A surface that mixes helices with loops poses a double problem: a binder must cover its greasy side chains while offering new partners to the polar groups it strips of water. The surface here belongs to a bacterial HicA family toxin from a type II toxin-antitoxin system, and the binder is a nanobody. All structures and outcomes below are computed predictions, not laboratory measurements.

Target: MPHQHLRTLSQLFAHPTSHNIHWRDVIHLFNTLGGTTEQTKHDHLKVKFTDREMTFPIPRGSGSTLQSDHEISAIRRFLKECGFAPSEPSA

Starting nanobody: QVQLAESGGGLVQPGGSLRLSCSASGGTSSIFIMGWYRQAPGKQRELVASILSARRTVTNYADSVKGRFTISRDNVEKRVYLEMNNLKPEDTAVYYCNAMNGNRDYWGQGTQVTVSS

A model of the two together, with the target as the first chain:
Amino acid sequence: MPHQHLRTLSQLFAHPTSHNIHWRDVIHLFNTLGGTTEQTKHDHLKVKFTDREMTFPIPRGSGSTLQSDHEISAIRRFLKECGFAPSEPSA
Amino acid sequence: QVQLAESGGGLVQPGGSLRLSCSASGGTSSIFIMGWYRQAPGKQRELVASILSARRTVTNYADSVKGRFTISRDNVEKRVYLEMNNLKPEDTAVYYCNAMNGNRDYWGQGTQVTVSS
Repeated sequence: MPHQHLRTLSQLFAHPTSHNIHWRDVIHLFNTLGGTTEQTKHDHLKVKFTDREMTFPIPRGSGSTLQSDHEISAIRRFLKECGFAPSEPSA
Repeated sequence: QVQLAESGGGLVQPGGSLRLSCSASGGTSSIFIMGWYRQAPGKQRELVASILSARRTVTNYADSVKGRFTISRDNVEKRVYLEMNNLKPEDTAVYYCNAMNGNRDYWGQGTQVTVSS
């Protein structure tokens, strides 16, 4: 389902927090947004956009889901810094 | 309640062009992603194109329409367009506007596009 990756972006910013988001879908989302990704031997995902990068601890393989609000908050913050968050916050 | 209204469908010959429009009303300030899906008789509804409402514009297209279709939005962010060029009989379907906000999907009623001689 390659086209579902923008749906994954919408899910990442959902309230209340979604617990059915798979790391494989997050990786595909990053690539759809134009980033480059590399999984390392030590269960980390390195993500690069233009002049920003971040590393997330994730399990090896693509079968794991995001487990905590901390993981989701870190991804949200990174996406916001890269310009992919919702453009109008409520307020 | 977000409400979506499509327009611009019709009958066109192969090789022709159409421009679909979708306007959103209701609680639209929370809409994040908009797009177009289509459903041909006997087939599942499929994504055609989507566009992100963020500081950076991101578009995504089905492989079957890349280079022929263009999704865009106007500067006031309450309307999305699908420019369809070089239309083929295989593009015949009902085209639905979609909007996403978090885990919520909103759908229009659909507009028929028919590509036939």

Residues are numbered sequentially along each chain, not by an antibody scheme. Every mutation is in the nanobody, and each trial is compared with the baseline, the best design so far, beginning with this one.

Trial 1 combines S29Y and I33Y in CDR1 with S53R in CDR2. Ile33 rests on the target's Leu6 and Ser10, while Ser29 and Ser53 only graze its Glu88 and Pro86, respectively. Checked in silico, the set looks like a downgrade. No reliable pose emerges; three larger side chains may overcrowd the interface.

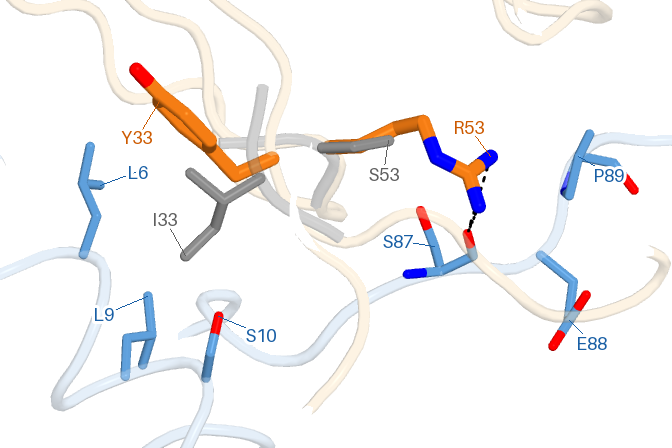
I33Y and S53R near the target's Leu6, Ser10 and Ser87, with old side chains gray, new ones orange and target residues blue. In every panel, a dashed line is a polar contact in that particular model; the text counts only contacts that most of the models share.

Trial 2 makes L52M and A54I in CDR2 and G102L in CDR3. Leu52 contacts the target's Leu9 and Phe84, Ala54 also meets Phe84, and Gly102's backbone hydrogen-bonds to the target's Ser10. Following these mutations, the nanobody is predicted to bind far less tightly. Its placement becomes uncertain. Leucine may not fit where glycine approaches the helix, though any of the three could be responsible.

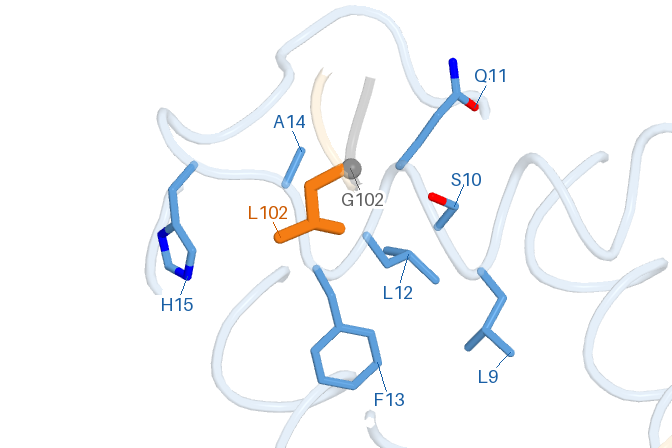
G102L laid onto the earlier design's pose, beside target residues Leu9 through His15.

Trial 3 introduces S29A, R55L and R56W. Ser29 is marginal, but the two CDR2 arginines hydrogen-bond to the target's backbone from Glu81 through Gly83. Next to the baseline, this variant is predicted to bind worse. It has no dependable pose, perhaps because the hydrophobic replacements cannot reproduce the arginines' side-chain bonds.

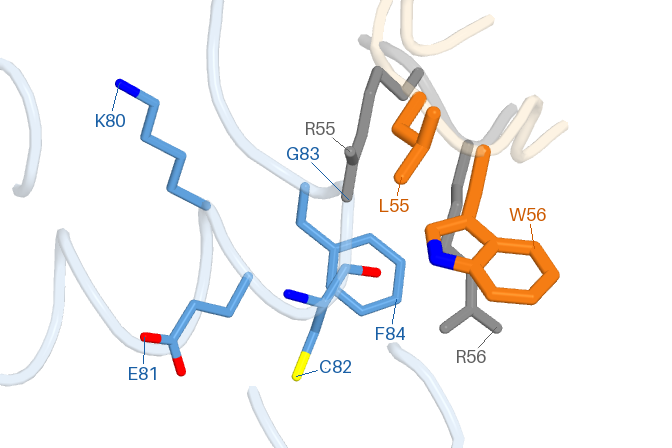
R55L and R56W beside target residues Lys80 through Phe84.

Trial 4 tests F32A, removing a CDR1 ring that lies against the target's Leu9, Ser10, Phe13, Ala85 and Pro86. Once it is in the sequence, predicted affinity is about unchanged, so the baseline stays. Alanine keeps Ser10 and Pro86, and the binder's Ser53 gains a backbone-to-backbone hydrogen bond with the target's Ser87, which may offset the lost packing.

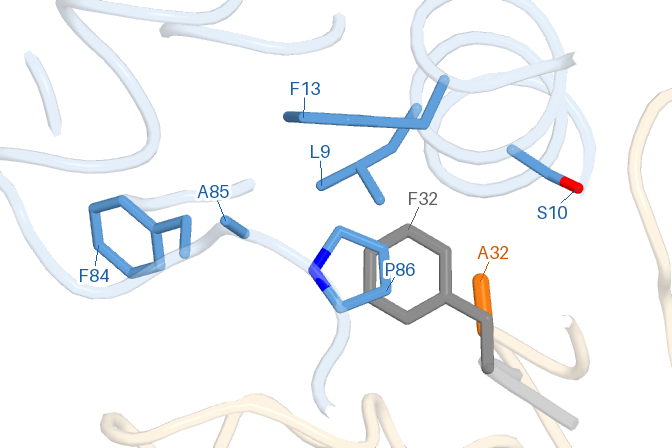
F32A among the target's Leu9, Ser10, Phe13 and Pro86.

Trial 5 removes the same ring with F32A and adds S53L, at the serine skimming the target's Pro86. In silico, the pair looks like an upgrade and becomes the baseline. Leu53 makes the backbone bond to the target's Ser87; the binder's Tyr37 gains a hydrogen bond to the target's His3, and Arg55 loses its bond to Glu81. Since F32A alone was neutral, leucine appears to help in this background, though the Ser87 bond cannot explain why: serine made it too.

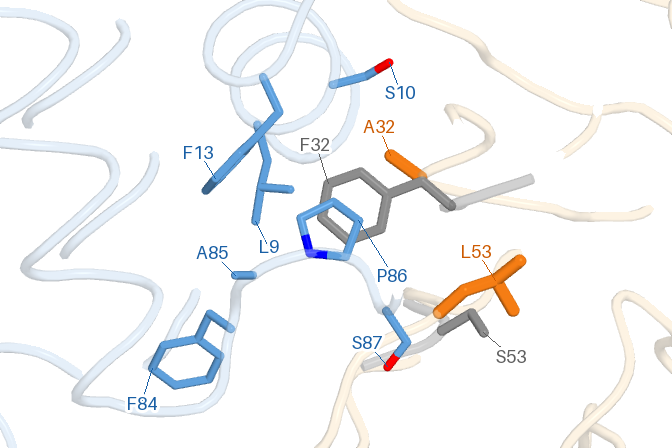
F32A and S53L near the target's Phe13, Pro86 and Ser87.

Trial 6 makes T28F, R56L and D105Y. Thr28 in CDR1 has no lasting contact, Arg56 bonds to the backbone of the target's Cys82 and Gly83, and Asp105 in CDR3 forms a salt bridge with its Arg7. Following these changes, binding is expected to weaken. Phe28 merely brushes the target's Pro89, Leu56 loses Cys82, and Tyr105 hydrogen-bonds to the target's Pro2 and Arg7. Those neutral bonds may not repay the lost charge pair.

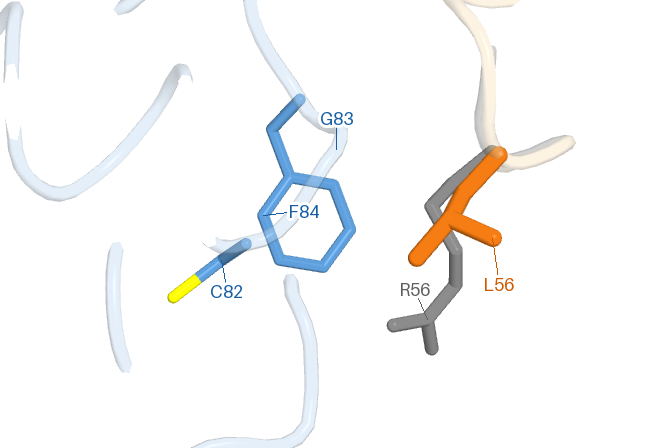
R56L beside the target's Cys82, Gly83 and Phe84.

Trial 7 pairs R55A with D105E. Arg55 touches the target's Gly83 and shares a backbone bond with it, while Asp105 pairs with its Arg7. Against the baseline, the variant is predicted to bind about equally well and is not kept. Ala55 retains the packing without the bond, and Glu105 preserves the salt bridge, suggesting that either acid can serve.

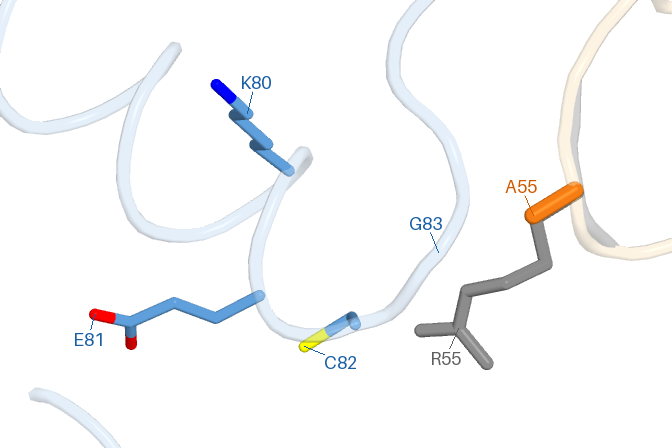
R55A beside target residues Lys80 through Gly83.

Trial 8 makes A54V and R55H, where alanine leans on the target's Phe84 and arginine on its Gly83. With both in place, computed affinity is lower. His55 keeps the Gly83 contacts and Val54 also reaches the target's Ala85, but the binder's Leu52 loses Phe84 and its Val58 loses the target's Leu33. Added bulk at position 54 may lever these neighbors away.

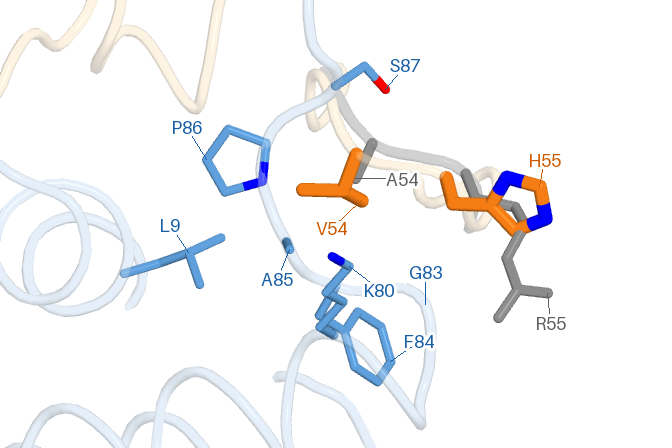
A54V and R55H near the target's Gly83, Phe84 and Ala85.

Trial 9 tests L52T, at the leucine lying against the target's Leu9 and Phe84. Checked computationally, it looks like an upgrade and is carried forward. The pose shifts: Thr52 now meets the target's Leu6, Ser29's backbone bonds to its Ser87, and Arg55 reaches its Ala91. The shorter side chain probably lets the nanobody settle where CDR1 better engages the target's terminal loop.

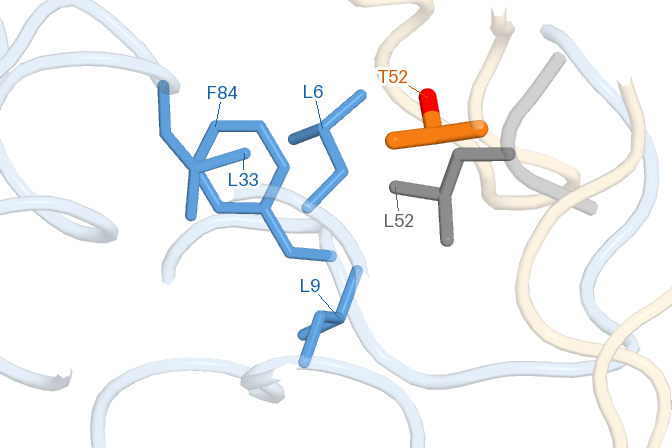
L52T among the target's Leu6, Leu9, Leu33 and Phe84.

Trial 10 combines S30A, I33V and L53V. Ser30 in CDR1 and Leu53 both bond through their backbones to the target's Ser87, and Ile33 touches its Leu6 and Arg7. Following these mutations, the nanobody is predicted to bind more tightly, and all three enter the baseline. Val33 keeps Leu6 and Val53 keeps Ser87, but Ala30 loses its bond and Arg55 releases the target's Ala91. The contacts do not explain the gain, and no single mutation can claim it.

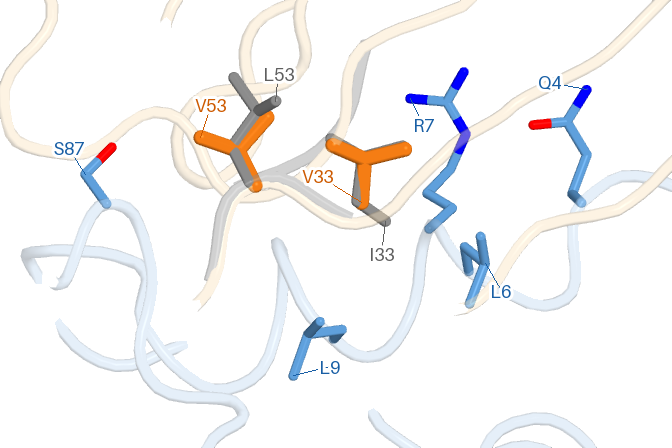
I33V and L53V near the target's Leu6, Arg7 and Ser87.

Trial 11 tests N103T in CDR3, where asparagine only skims the target's Gln11, Ala14 and Ser18. Next to the baseline, the variant is predicted to bind far worse. No convincing pose remains. Such light contacts cannot account for this; asparagine, which readily adopts turn geometries, may instead be shaping the loop.

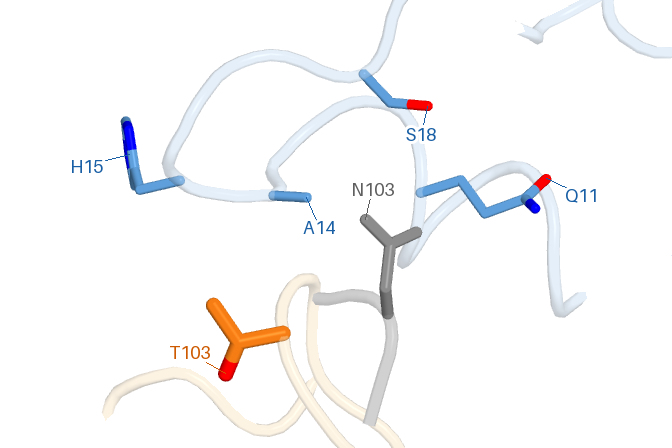
N103T laid onto the earlier design's pose, near the target's Gln11, Ala14 and Ser18.

Trial 12 makes T28I and A32G. Thr28's backbone now bonds to the target's Ser87, and Ala32 sits against its Ser10 and Pro86. Once both are introduced, predicted affinity is much lower. Ile28 makes no stable contact, Gly32 hardly reaches the surface, and the binder's Gly102 loses its bond to Ser10. Losing the threonine hydroxyl or the alanine methyl could plausibly loosen CDR1.

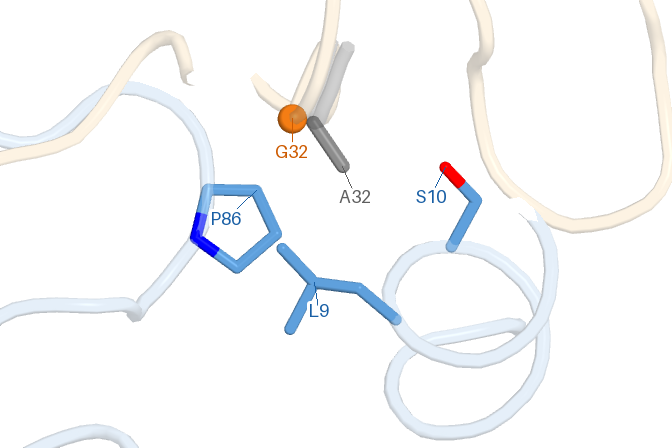
A32G near the target's Leu9, Ser10 and Pro86.

Trial 13 pairs I31L with N103A. Ile31 in CDR1 bonds through its backbone to the target's Ser87, while Asn103 lies at the edge of the interface. In silico, this looks like a large downgrade. The complex cannot be placed with confidence, consistent with a structural role for Asn103, although I31L may contribute.

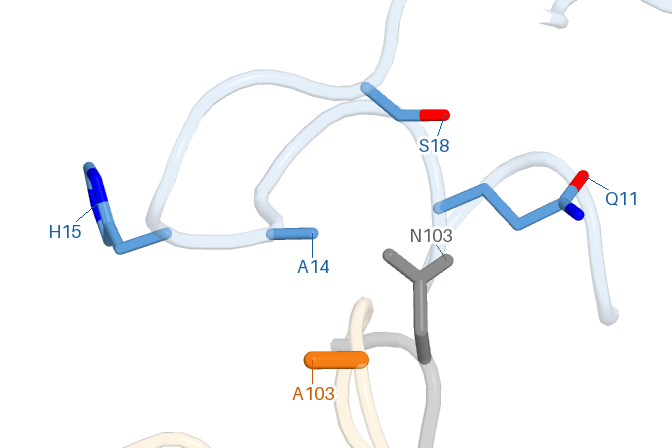
N103A laid onto the earlier design's pose, near the target's Gln11, Ala14 and Ser18.

Trial 14 tests A32Y, at the alanine touching the target's Ser10 and Pro86. Following this mutation, binding is expected to be less tight. Tyrosine recovers the original phenylalanine's contacts, yet the binder's Thr28 and Ile31 lose their bonds to the target's Ser87. A ring was acceptable in the starting pose, but in this one it seems to hold CDR1 away.

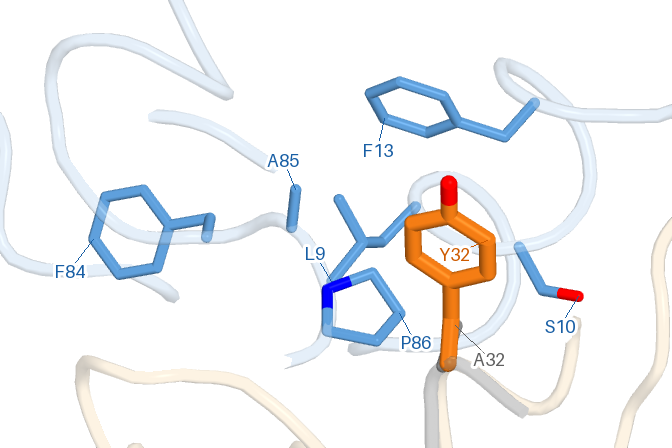
A32Y among the target's Leu9, Phe13, Ala85 and Pro86.

Trial 15 makes S29N and V58F. Ser29's backbone bonds to the target's Ser87, and Val58 in CDR2 covers its Leu33 and Phe84. Compared with the baseline, the variant is predicted to bind about as well and is set aside. Asn29 loses the bond, while Phe58 keeps the target's Leu33 and trades Phe84 for its Leu6 and Thr32. Gains and losses may cancel.

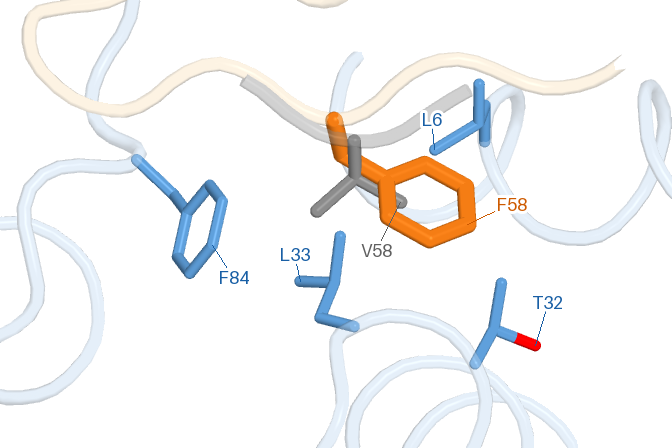
V58F among the target's Leu6, Thr32, Leu33 and Phe84.

Trial 16 combines I31E, R56L and N103D. Ile31 and Arg56 bond to the target's Ser87 and Cys82, respectively, and Asn103 lightly touches its Gln11 and Ser18. With these in the sequence, computed affinity is far lower. The pose moves, and although Asp103 hydrogen-bonds to Gln11 and Ser18, the binder's bonds from positions 28 and 31 to Ser87 and from 56 to Cys82 disappear. The new bonds apparently cannot compensate.

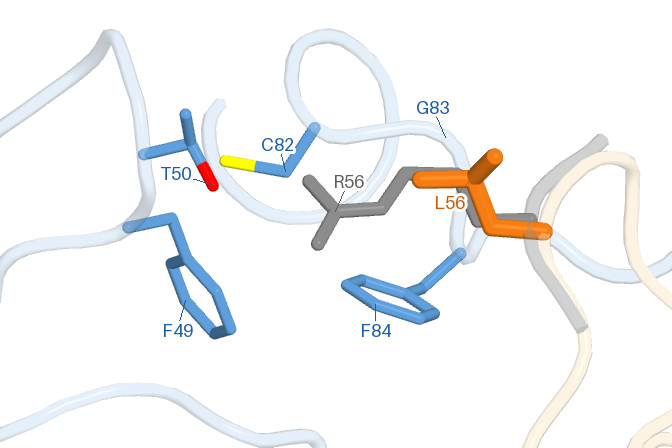
R56L near the target's Phe49, Cys82 and Phe84.

Trial 17 makes R55N and N101S. Arg55 bonds to the backbone of the target's Glu81 and Gly83, and Asn101 in CDR3 grazes its Ser10. Checked in silico, the pair looks like a downgrade. Ser101 gains a backbone bond to Ser10, but Asn55 loses Glu81, and the binder's Thr28 and Ile31 release the target's Ser87. Disturbing CDR1 may again be the cost, though which mutation causes it is unresolved.

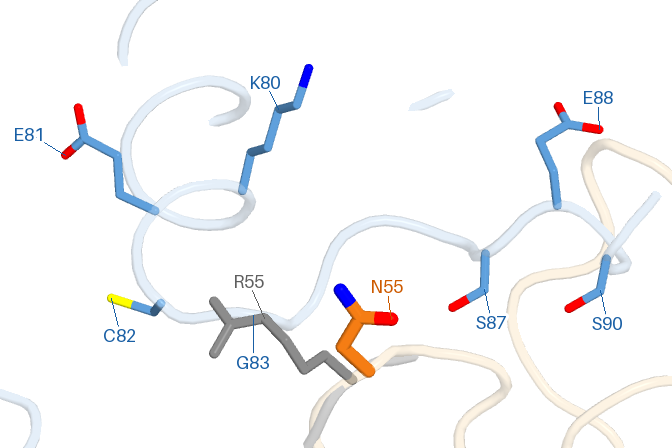
R55N near the target's Glu81, Gly83 and Ser87.

Trial 18 tests V33P, at the valine resting on the target's Leu6. Following this mutation, the nanobody is predicted to bind far less tightly. No trustworthy pose is found. Proline removes a backbone hydrogen-bond donor and restricts the chain, which may distort the end of CDR1.

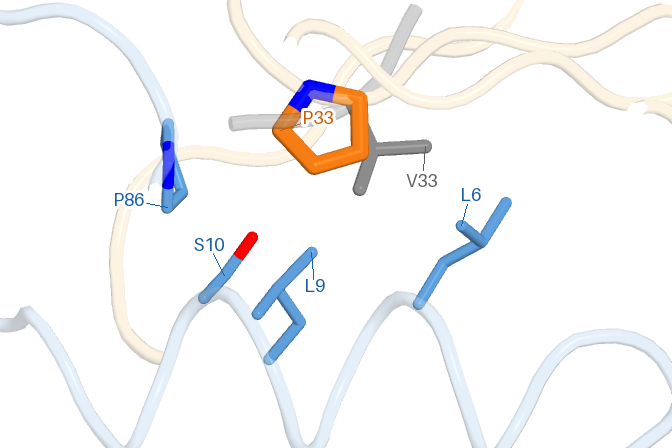
V33P near the target's Leu6, Leu9, Ser10 and Pro86.

The best design is therefore that of trial 10, carrying S30A, F32A, I33V, L52T and S53V. It has a confidently modelled interface and is predicted to bind far better than the starting nanobody.

Final nanobody: QVQLAESGGGLVQPGGSLRLSCSASGGTSAIAVMGWYRQAPGKQRELVASITVARRTVTNYADSVKGRFTISRDNVEKRVYLEMNNLKPEDTAVYYCNAMNGNRDYWGQGTQVTVSS

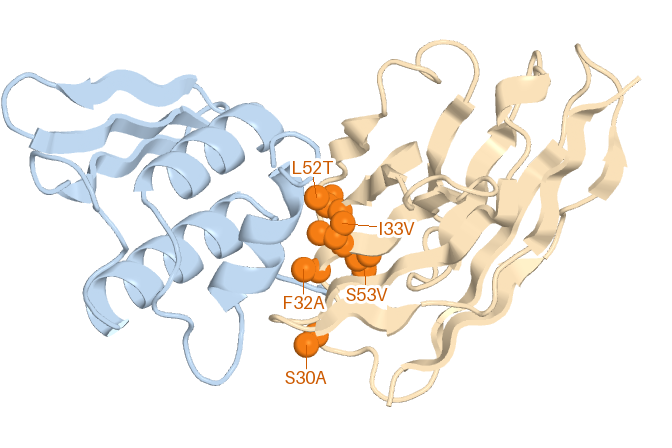
The whole final complex, with the target pale blue, the binder pale orange and side chains that differ from the start as orange spheres.

The predictions favor a binder that brings its backbone close to the target's Ser87, here through residues 28, 29, 31 and 53. Compact side chains appear to permit this: alanine at 32 against the target's Ser10 and Pro86, and threonine at 52 and valine at 33 against its Leu6. The target's Phe84 and Leu33 suit nonpolar cover from binder positions 54 and 58. Arginine at 56 supplies a bond to the target's Cys82 backbone, while the arginine at 55 seems more replaceable. In CDR3, the predictions favor an acid at 105 facing the target's Arg7, glycine at 102 beside its Ser10, and asparagine at 103 despite its sparse contacts.

They disfavor proline at 33, tyrosine at 32 in the final pose, and every replacement tried for Asn103. Above all, they discourage gaining side-chain contacts at the expense of the backbone hydrogen bonds to the target's Ser87.